# Side-chain substitutions in a minibinder against primosomal replication protein N

The target was primosomal replication protein N from Sutterella, or possibly one domain of it. Its binding site combined a stretch of strand surface with two loops, presenting charged groups, hydrophobic side chains and accessible backbone.

Target sequence: MNLIEISGTLTSKEEVRYTPAGIPVFEGVFHHRSELTEANRIRKLEYDFPAIAFGALAESLNKAQMGQDVNIRGFLAPRSMKSSKLIVHITELN

Starting binder, 76 residues in three helices: GSEELAERVLRDVERMVREGDVGYEEPLDVEEGEEQIERFERAGANPELVRRLREALRRLEELVERMERELRRRNQ

Predicted structure:
Amino acid sequence: MNLIEISGTLTSKEEVRYTPAGIPVFEGVFHHRSELTEANRIRKLEYDFPAIAFGALAESLNKAQMGQDVNIRGFLAPRSMKSSKLIVHITELN
Amino acid sequence: GSEELAERVLRDVERMVREGDVGYEEPLDVEEGEEQIERFERAGANPELVRRLREALRRLEELVERMERELRRRNQ
């Protein structure tokens, strides 16, 4: 199982790019703020995270306004074959 | 239209080859890339653009094969 949910505000995005098959790709950065309990302590979370999306989701995100709030469902995986850094791969937006 | 998309695809594939890195899912797109080039050709895209796309895709395939071999050596 590799499923995550995270909310964010769109803060930057790259110029649209395409896969070899001509599928549009969104690459951008979201700002996350939340509070949660971890080990019986309230944790205030605030950080940026990179995310990627493909196809119709990418088209929507490439047209999105900066500052737009979204709820993201997706999974964690590397951005590229050379990278071990995990990013969010978006599969659904709400 | 379709020729504008072909130019953008070429730019992005050439960047992948130049940088020596591909997106996590790009290896699965090579066969689909060949199909897409055929669609551009049938749609009347510039023959020189089609030729460049085929060359770029071939180089991308070679890059992916090399990267996959490197990953397997590291796991031995």

All structures and binding outcomes described here were computed predictions, and none was measured.

Initially, the binder's first helix lay along target residues Glu15 to Pro20. The following loop met target Ser80 to Lys82, the second helix reached both target loops, and the third touched target Met81 and Lys82. Each candidate was made from the best design so far, and its substitutions were carried forward only if predicted binding improved.

## 1. Positions 11 and 68

After arginine 11 was changed to leucine and glutamate 68 to glutamine, the binder was predicted to hold the target more loosely than the starting design did. On the first helix, Arg11 had formed a salt bridge with target Glu15 and a hydrogen bond to the backbone of target Val16. Leucine could supply neither, which probably explained the decline, since position 68 only grazed target Met81 in either form.

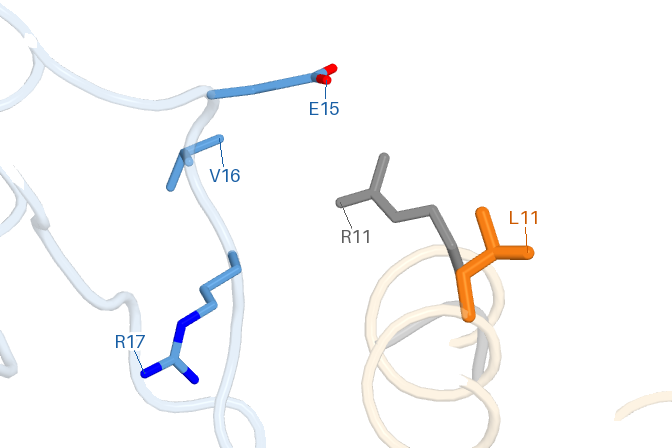
Arginine 11 (gray) to leucine (orange), with target Glu15, Val16 and Arg17 (blue). Only one of the repeated predictions is pictured each time, with dashes for its possible hydrogen bonds; a bond that most other predictions lack is treated as absent in the text.

## 2. Positions 21 and 24

Upon changing aspartate 21 to tyrosine and tyrosine 24 to methionine, the complex was predicted to form far less readily. The binder's loop residue Asp21 had hydrogen-bonded to target Ser80 and the backbone of Lys82, while its Tyr24 had rested against target Ala77 and Pro78. The candidate could not be placed reliably, and the two effects could not be separated.

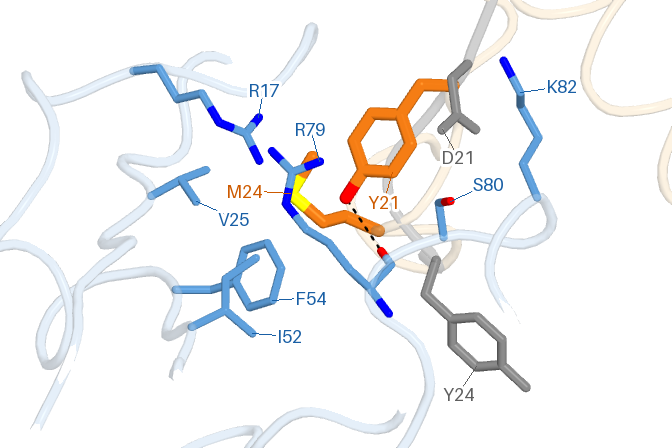
Tyrosine 24 to methionine and aspartate 21 to tyrosine, with target Phe54, Arg79, Ser80 and Lys82.

## 3. Positions 8 and 71

The effect of changing arginine 8 to lysine and leucine 71 to alanine was to boost predicted binding, and both substitutions were retained. Lys8 lay against target Tyr18 as arginine had, while Ala71 gave up a marginal contact with target Met81. Binder Asp21 gained a hydrogen bond to that methionine's backbone, but the contacts offered no clear explanation at the substituted positions.

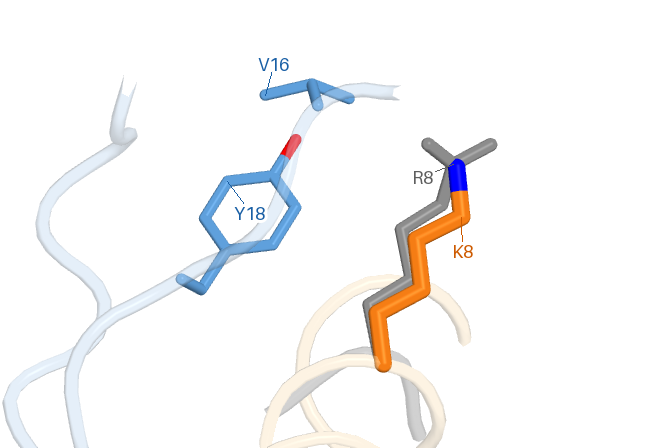
Arginine 8 to lysine, with target Val16 and Tyr18.

## 4. Positions 16 and 75

Predicted affinity after changing methionine 16 to tryptophan and asparagine 75 to histidine stood below that of the best design so far. The large indole settled against target Arg17, Tyr18 and Thr19, a stretch that methionine had only brushed, and position 75 remained outside the interface. However, binder Asp21 lost its hydrogen bonds to the target backbone, and binder Val22 its packing against target Met81. More contact at one position did not ensure a better interface overall.

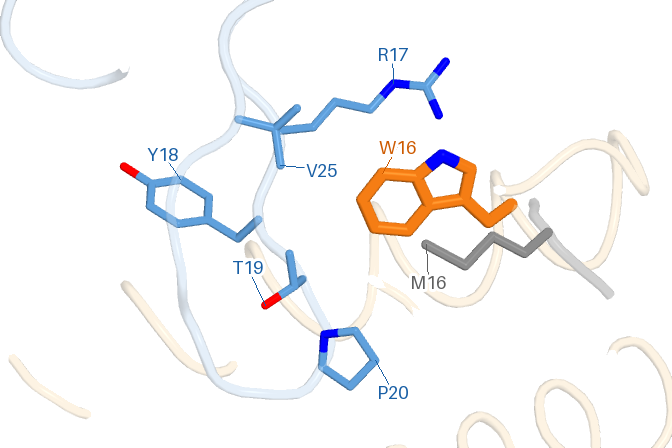
Methionine 16 to tryptophan, with target Arg17 to Pro20 and Val25.

## 5. Positions 16, 17 and 67

Changing methionine 16 to tryptophan, valine 17 to leucine and methionine 67 to valine produced looser modelled binding than the best design so far. Trp16 met target Tyr18 and Thr19, Leu17 made no lasting contact, and Val67 still touched target Met81 and Lys82. The binder's loop again lost hydrogen bonds, suggesting that these surroundings accommodated the indole imperfectly.

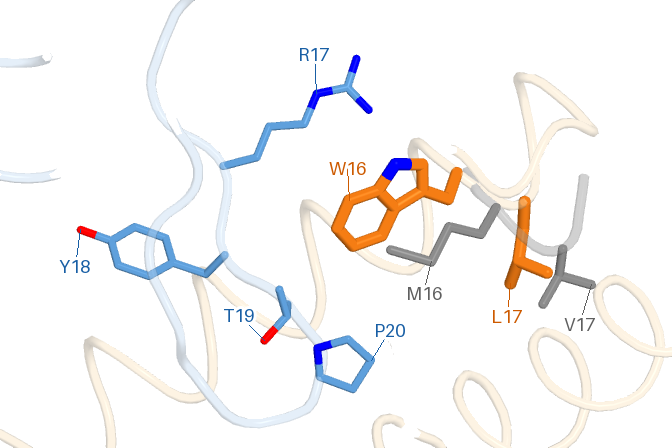
Methionine 16 to tryptophan and valine 17 to leucine, with target Arg17 to Pro20.

## 6. Positions 12 and 32

After aspartate 12 was changed to isoleucine and glutamate 32 to aspartate, the binder was expected to hold the target far more loosely. Asp12 had touched target Arg17 and hydrogen-bonded to the backbone of target Tyr18, whereas Glu32 had been peripheral. No dependable arrangement emerged, but a branched, nonpolar side chain plausibly suited this backbone-facing position poorly.

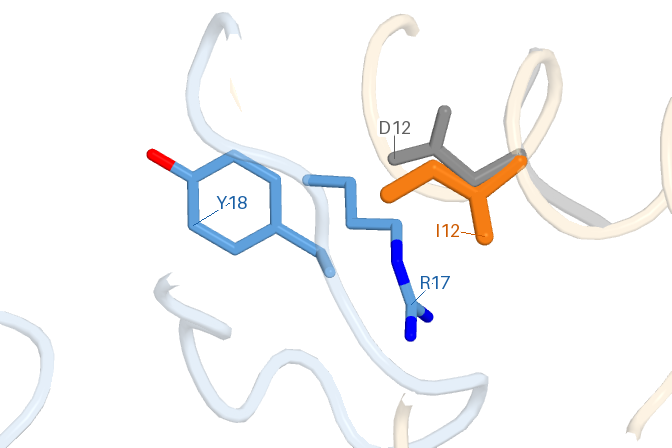
Aspartate 12 to isoleucine, superimposed on the earlier design's pose, with target Arg17 and Tyr18.

## 7. Positions 5 and 60

Upon changing leucine 5 to phenylalanine and leucine 60 to valine, the complex was predicted to form less readily. Phe5 kept contact with target Tyr18 and also reached Gly22, but the shorter Val60, on the third helix, lost target Pro20. Because binder Met16 and Leu57 gained contact with that proline, the contacts did not clearly explain the decline.

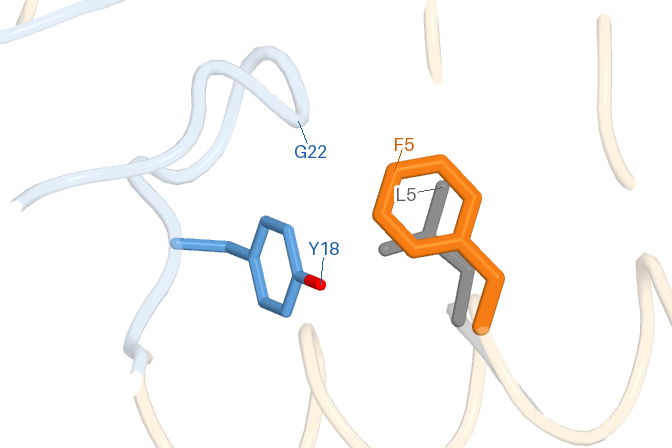
Leucine 5 to phenylalanine, with target Tyr18 and Gly22.

## 8. Positions 15 and 75

Changing arginine 15 to glutamate and asparagine 75 to histidine essentially left predicted binding as it was, and neither was kept. Arg15 had sat near the similarly charged target Arg79. Reversing the charge presumably removed some repulsion, but neither new side chain found a steady partner.

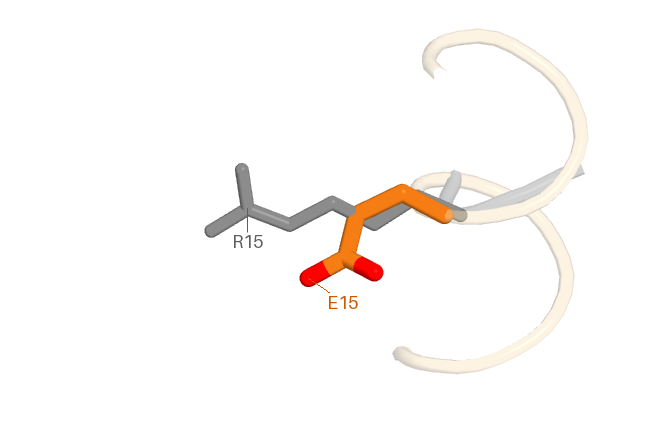
Arginine 15 to glutamate, with no target residue near enough to be drawn.

## 9. Positions 5 and 21

Computed affinity after changing leucine 5 to phenylalanine and aspartate 21 to tyrosine stood far below that of the best design so far. Asp21 had hydrogen-bonded to target Ser80 and the backbone of Met81 and Lys82, and no reliable complex was obtained without it. Since Phe5 had allowed a defined complex in candidate 7, the likelier cause was the bulky ring at position 21, shared with candidate 2.

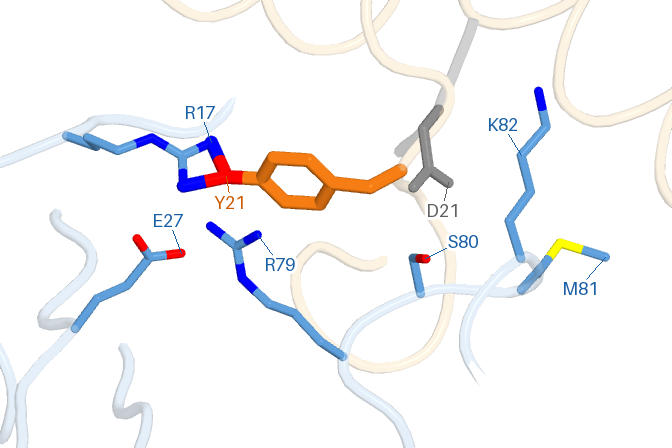
Aspartate 21 to tyrosine, with target Arg79 to Lys82.

## 10. Positions 26, 36 and 67

Changing glutamate 26 to tyrosine, glutamine 36 to leucine and methionine 67 to tyrosine produced much looser predicted binding. Leu36 and Tyr67 kept their predecessors' partners, but Tyr26, on the second helix, lost contact with target Thr19. Removing a carboxylate from beside an arginine-bearing surface may have contributed, although no substitution was isolated.

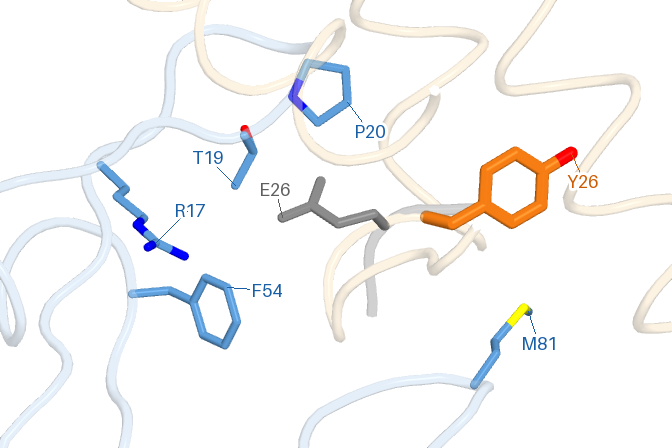
Glutamate 26 to tyrosine, with target Arg17, Thr19, Pro20 and Phe54.

## 11. Positions 8 and 11

After lysine 8 was changed to histidine and arginine 11 to lysine, the binder's modelled hold on the target was looser. His8 remained against target Tyr18, but Lys11 reproduced neither of arginine's interactions with target Glu15 and Val16, and binder Asp21 also lost contacts. Positive charge alone apparently could not replace the guanidinium group, which can donate hydrogen bonds in several directions.

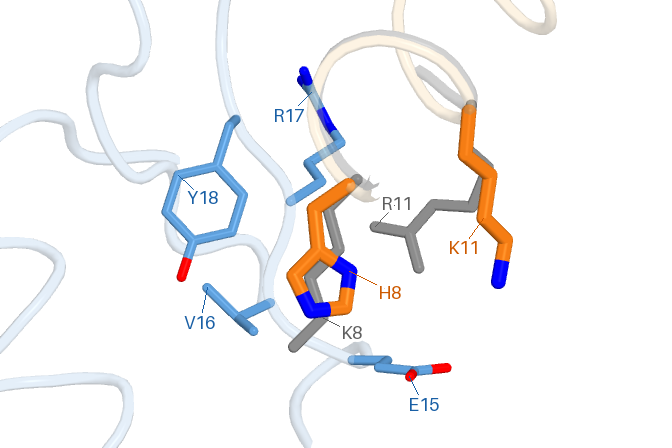
Arginine 11 to lysine and lysine 8 to histidine, with target Glu15 to Tyr18.

## 12. Positions 11, 25 and 33

Upon changing arginine 11 to histidine, glutamate 25 to glutamine and glycine 33 to arginine, the complex was expected to form far less readily. Position 11 again lost target Glu15 and Val16, position 25 left target Phe54, and Arg33 found no partner where glycine had skimmed target Pro20 and Ala21. Simultaneous losses on two helices might have accounted for the size of the fall.

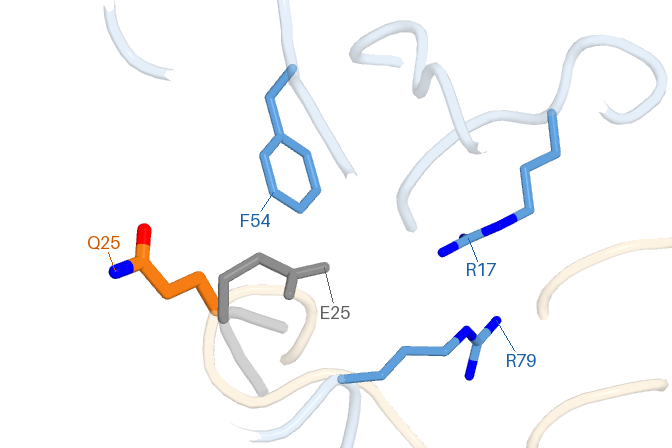
Glutamate 25 to glutamine, with target Arg17, Phe54 and Arg79.

## 13. Positions 12, 13 and 16

Together, changing aspartate 12 to serine, valine 13 to isoleucine and methionine 16 to tryptophan boosted predicted binding, and all three were carried forward. Ser12 preserved the hydrogen bond to the backbone of target Tyr18 and now also nestled against that residue, while Ile13 stayed on target Pro20. Trp16 covered target Arg17, Tyr18, Thr19 and Val25, and binder Glu19 formed a salt bridge with that arginine.

Candidates 4 and 5 had shared this salt bridge, as well as the loss of binder Asp21's bonds to the target backbone, so neither explained the different outcome. The neighbouring serine and isoleucine may have helped the indole fit, or contributed in their own right.

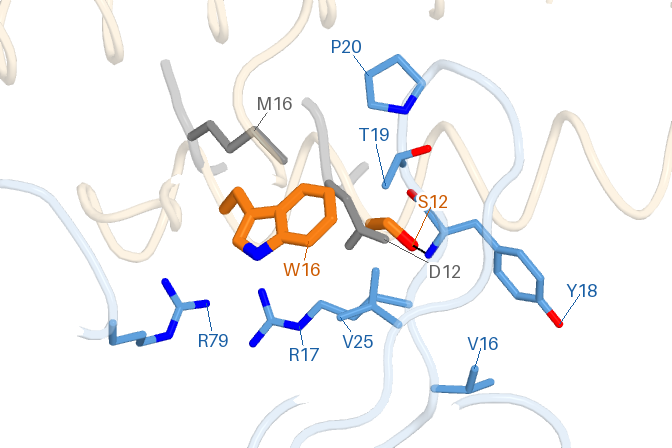
Methionine 16 to tryptophan and aspartate 12 to serine, with target Arg17 to Pro20 and Val25.

## 14. Positions 15 and 27

Predicted affinity after changing arginine 15 to glutamate and proline 27 to alanine stood above that of the best design so far, and both were retained. Arg15 had by now come to lie against target Arg17, so glutamate replaced a like-charge pairing with a salt bridge, which it had not formed in candidate 8. Position 27 had no steady target contact before or after, but binder Glu26 and Asp29 gained contacts with target Thr19. Removing proline may therefore have helped the second helix settle.

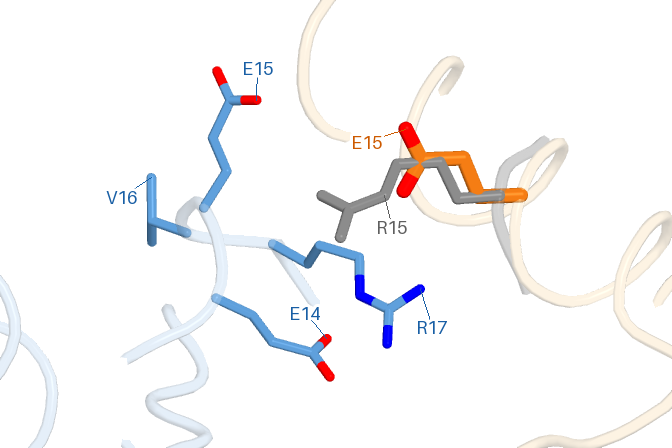
Arginine 15 to glutamate, with target Glu14 to Arg17.

## 15. Positions 26 and 33

Changing glutamate 26 to aspartate and glycine 33 to leucine produced far looser computed binding. Glu26 had reached target Phe54 and formed a salt bridge with target Arg79. The shorter aspartate paired instead with target Arg17, which lost its bridge to binder Glu15, while Leu33 pressed against target Pro20. Shorter reach, added bulk or both appeared to have shifted the interface.

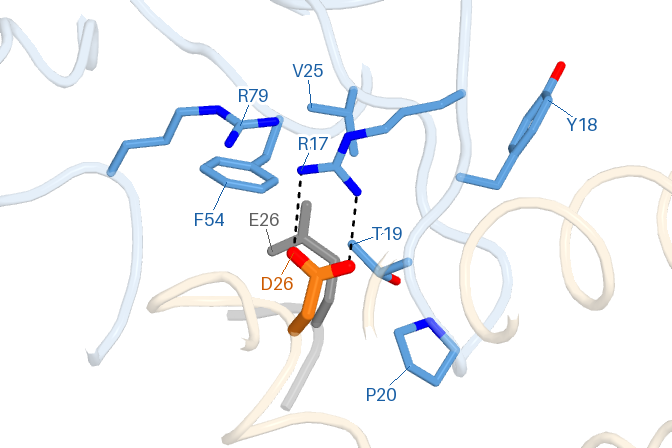
Glutamate 26 to aspartate, with target Arg17, Thr19, Pro20, Phe54 and Arg79.

## 16. Positions 19 and 22

After glutamate 19 was changed to tryptophan and valine 22 to serine, the binder was predicted to hold the target much more loosely. Trp19 forfeited the salt bridge with target Arg17 without finding another partner, and Ser22 lost a faint contact with target Ser80. Binder Tyr24 also moved from target Pro78 and Ser80 towards Val25 and Glu27. Both the missing charge and the altered loop were plausible causes.

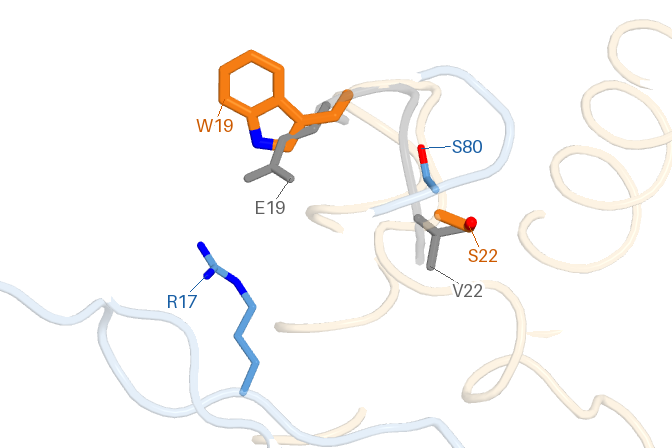
Glutamate 19 to tryptophan and valine 22 to serine, with target Arg17 and Ser80.

## 17. Positions 32 and 60

Upon changing glutamate 32 to lysine and leucine 60 to phenylalanine, the complex was predicted to form about as readily, and neither was adopted. Position 32 scarcely reached target Ala21 with either charge. Phe60 made fuller contact with target Pro20, but binder Asp29 lost contacts with target Pro20 and Ala21, perhaps cancelling any gain.

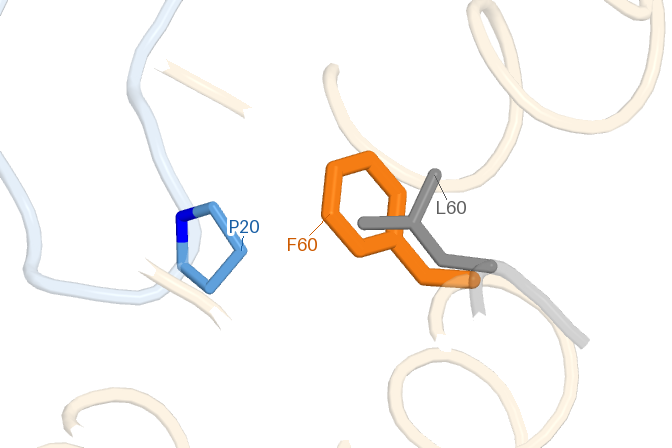
Leucine 60 to phenylalanine, with target Pro20.

## The resulting design and the target's preferences

Candidate 14 was the best overall, with predicted binding far better than at the start. It carried Lys8, Ser12, Ile13, Glu15, Trp16, Ala27 and Ala71.

Final sequence: GSEELAEKVLRSIEEWVREGDVGYEEALDVEEGEEQIERFERAGANPELVRRLREALRRLEELVERMEREARRRNQ

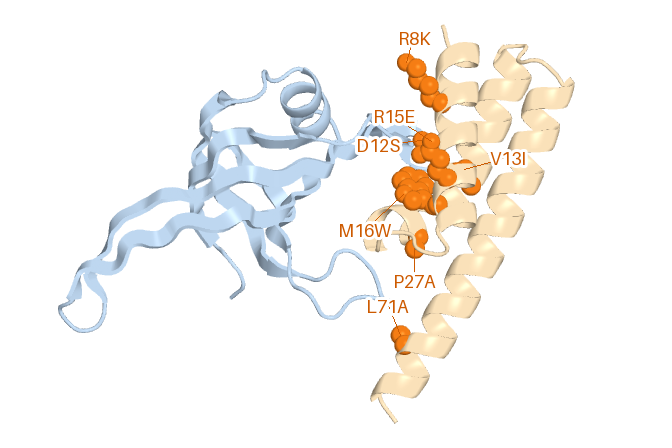
The final complex, with the target pale blue, the binder pale orange and side chains differing from the start as orange spheres.

The predictions favored a first helix fitted closely to target Arg17 through Pro20. On the binder, this meant a small hydrogen-bonding residue at position 12, an aliphatic residue at 13 and tryptophan at 16, which succeeded only alongside Ser12 and Ile13. Binder Leu5 and Lys8 covered target Tyr18, and glutamates at binder positions 15 and 19 paired with target Arg17. Further along, the predictions favored a compact aspartate at binder position 21 for target Ser80, tyrosine at 24 against target Pro78 to Met81, and glutamates at 25 and 26 against target Phe54, the latter long enough to reach target Arg79.

The predictions disfavored candidates with aromatic residues at binder positions 19, 21 or 26, isoleucine at 12, a shortened acid at 26 or bulk at 33, although each was tested alongside other substitutions. Replacing binder Arg11 also consistently accompanied weaker predicted binding, even though it was no longer a steady contact in the final complex.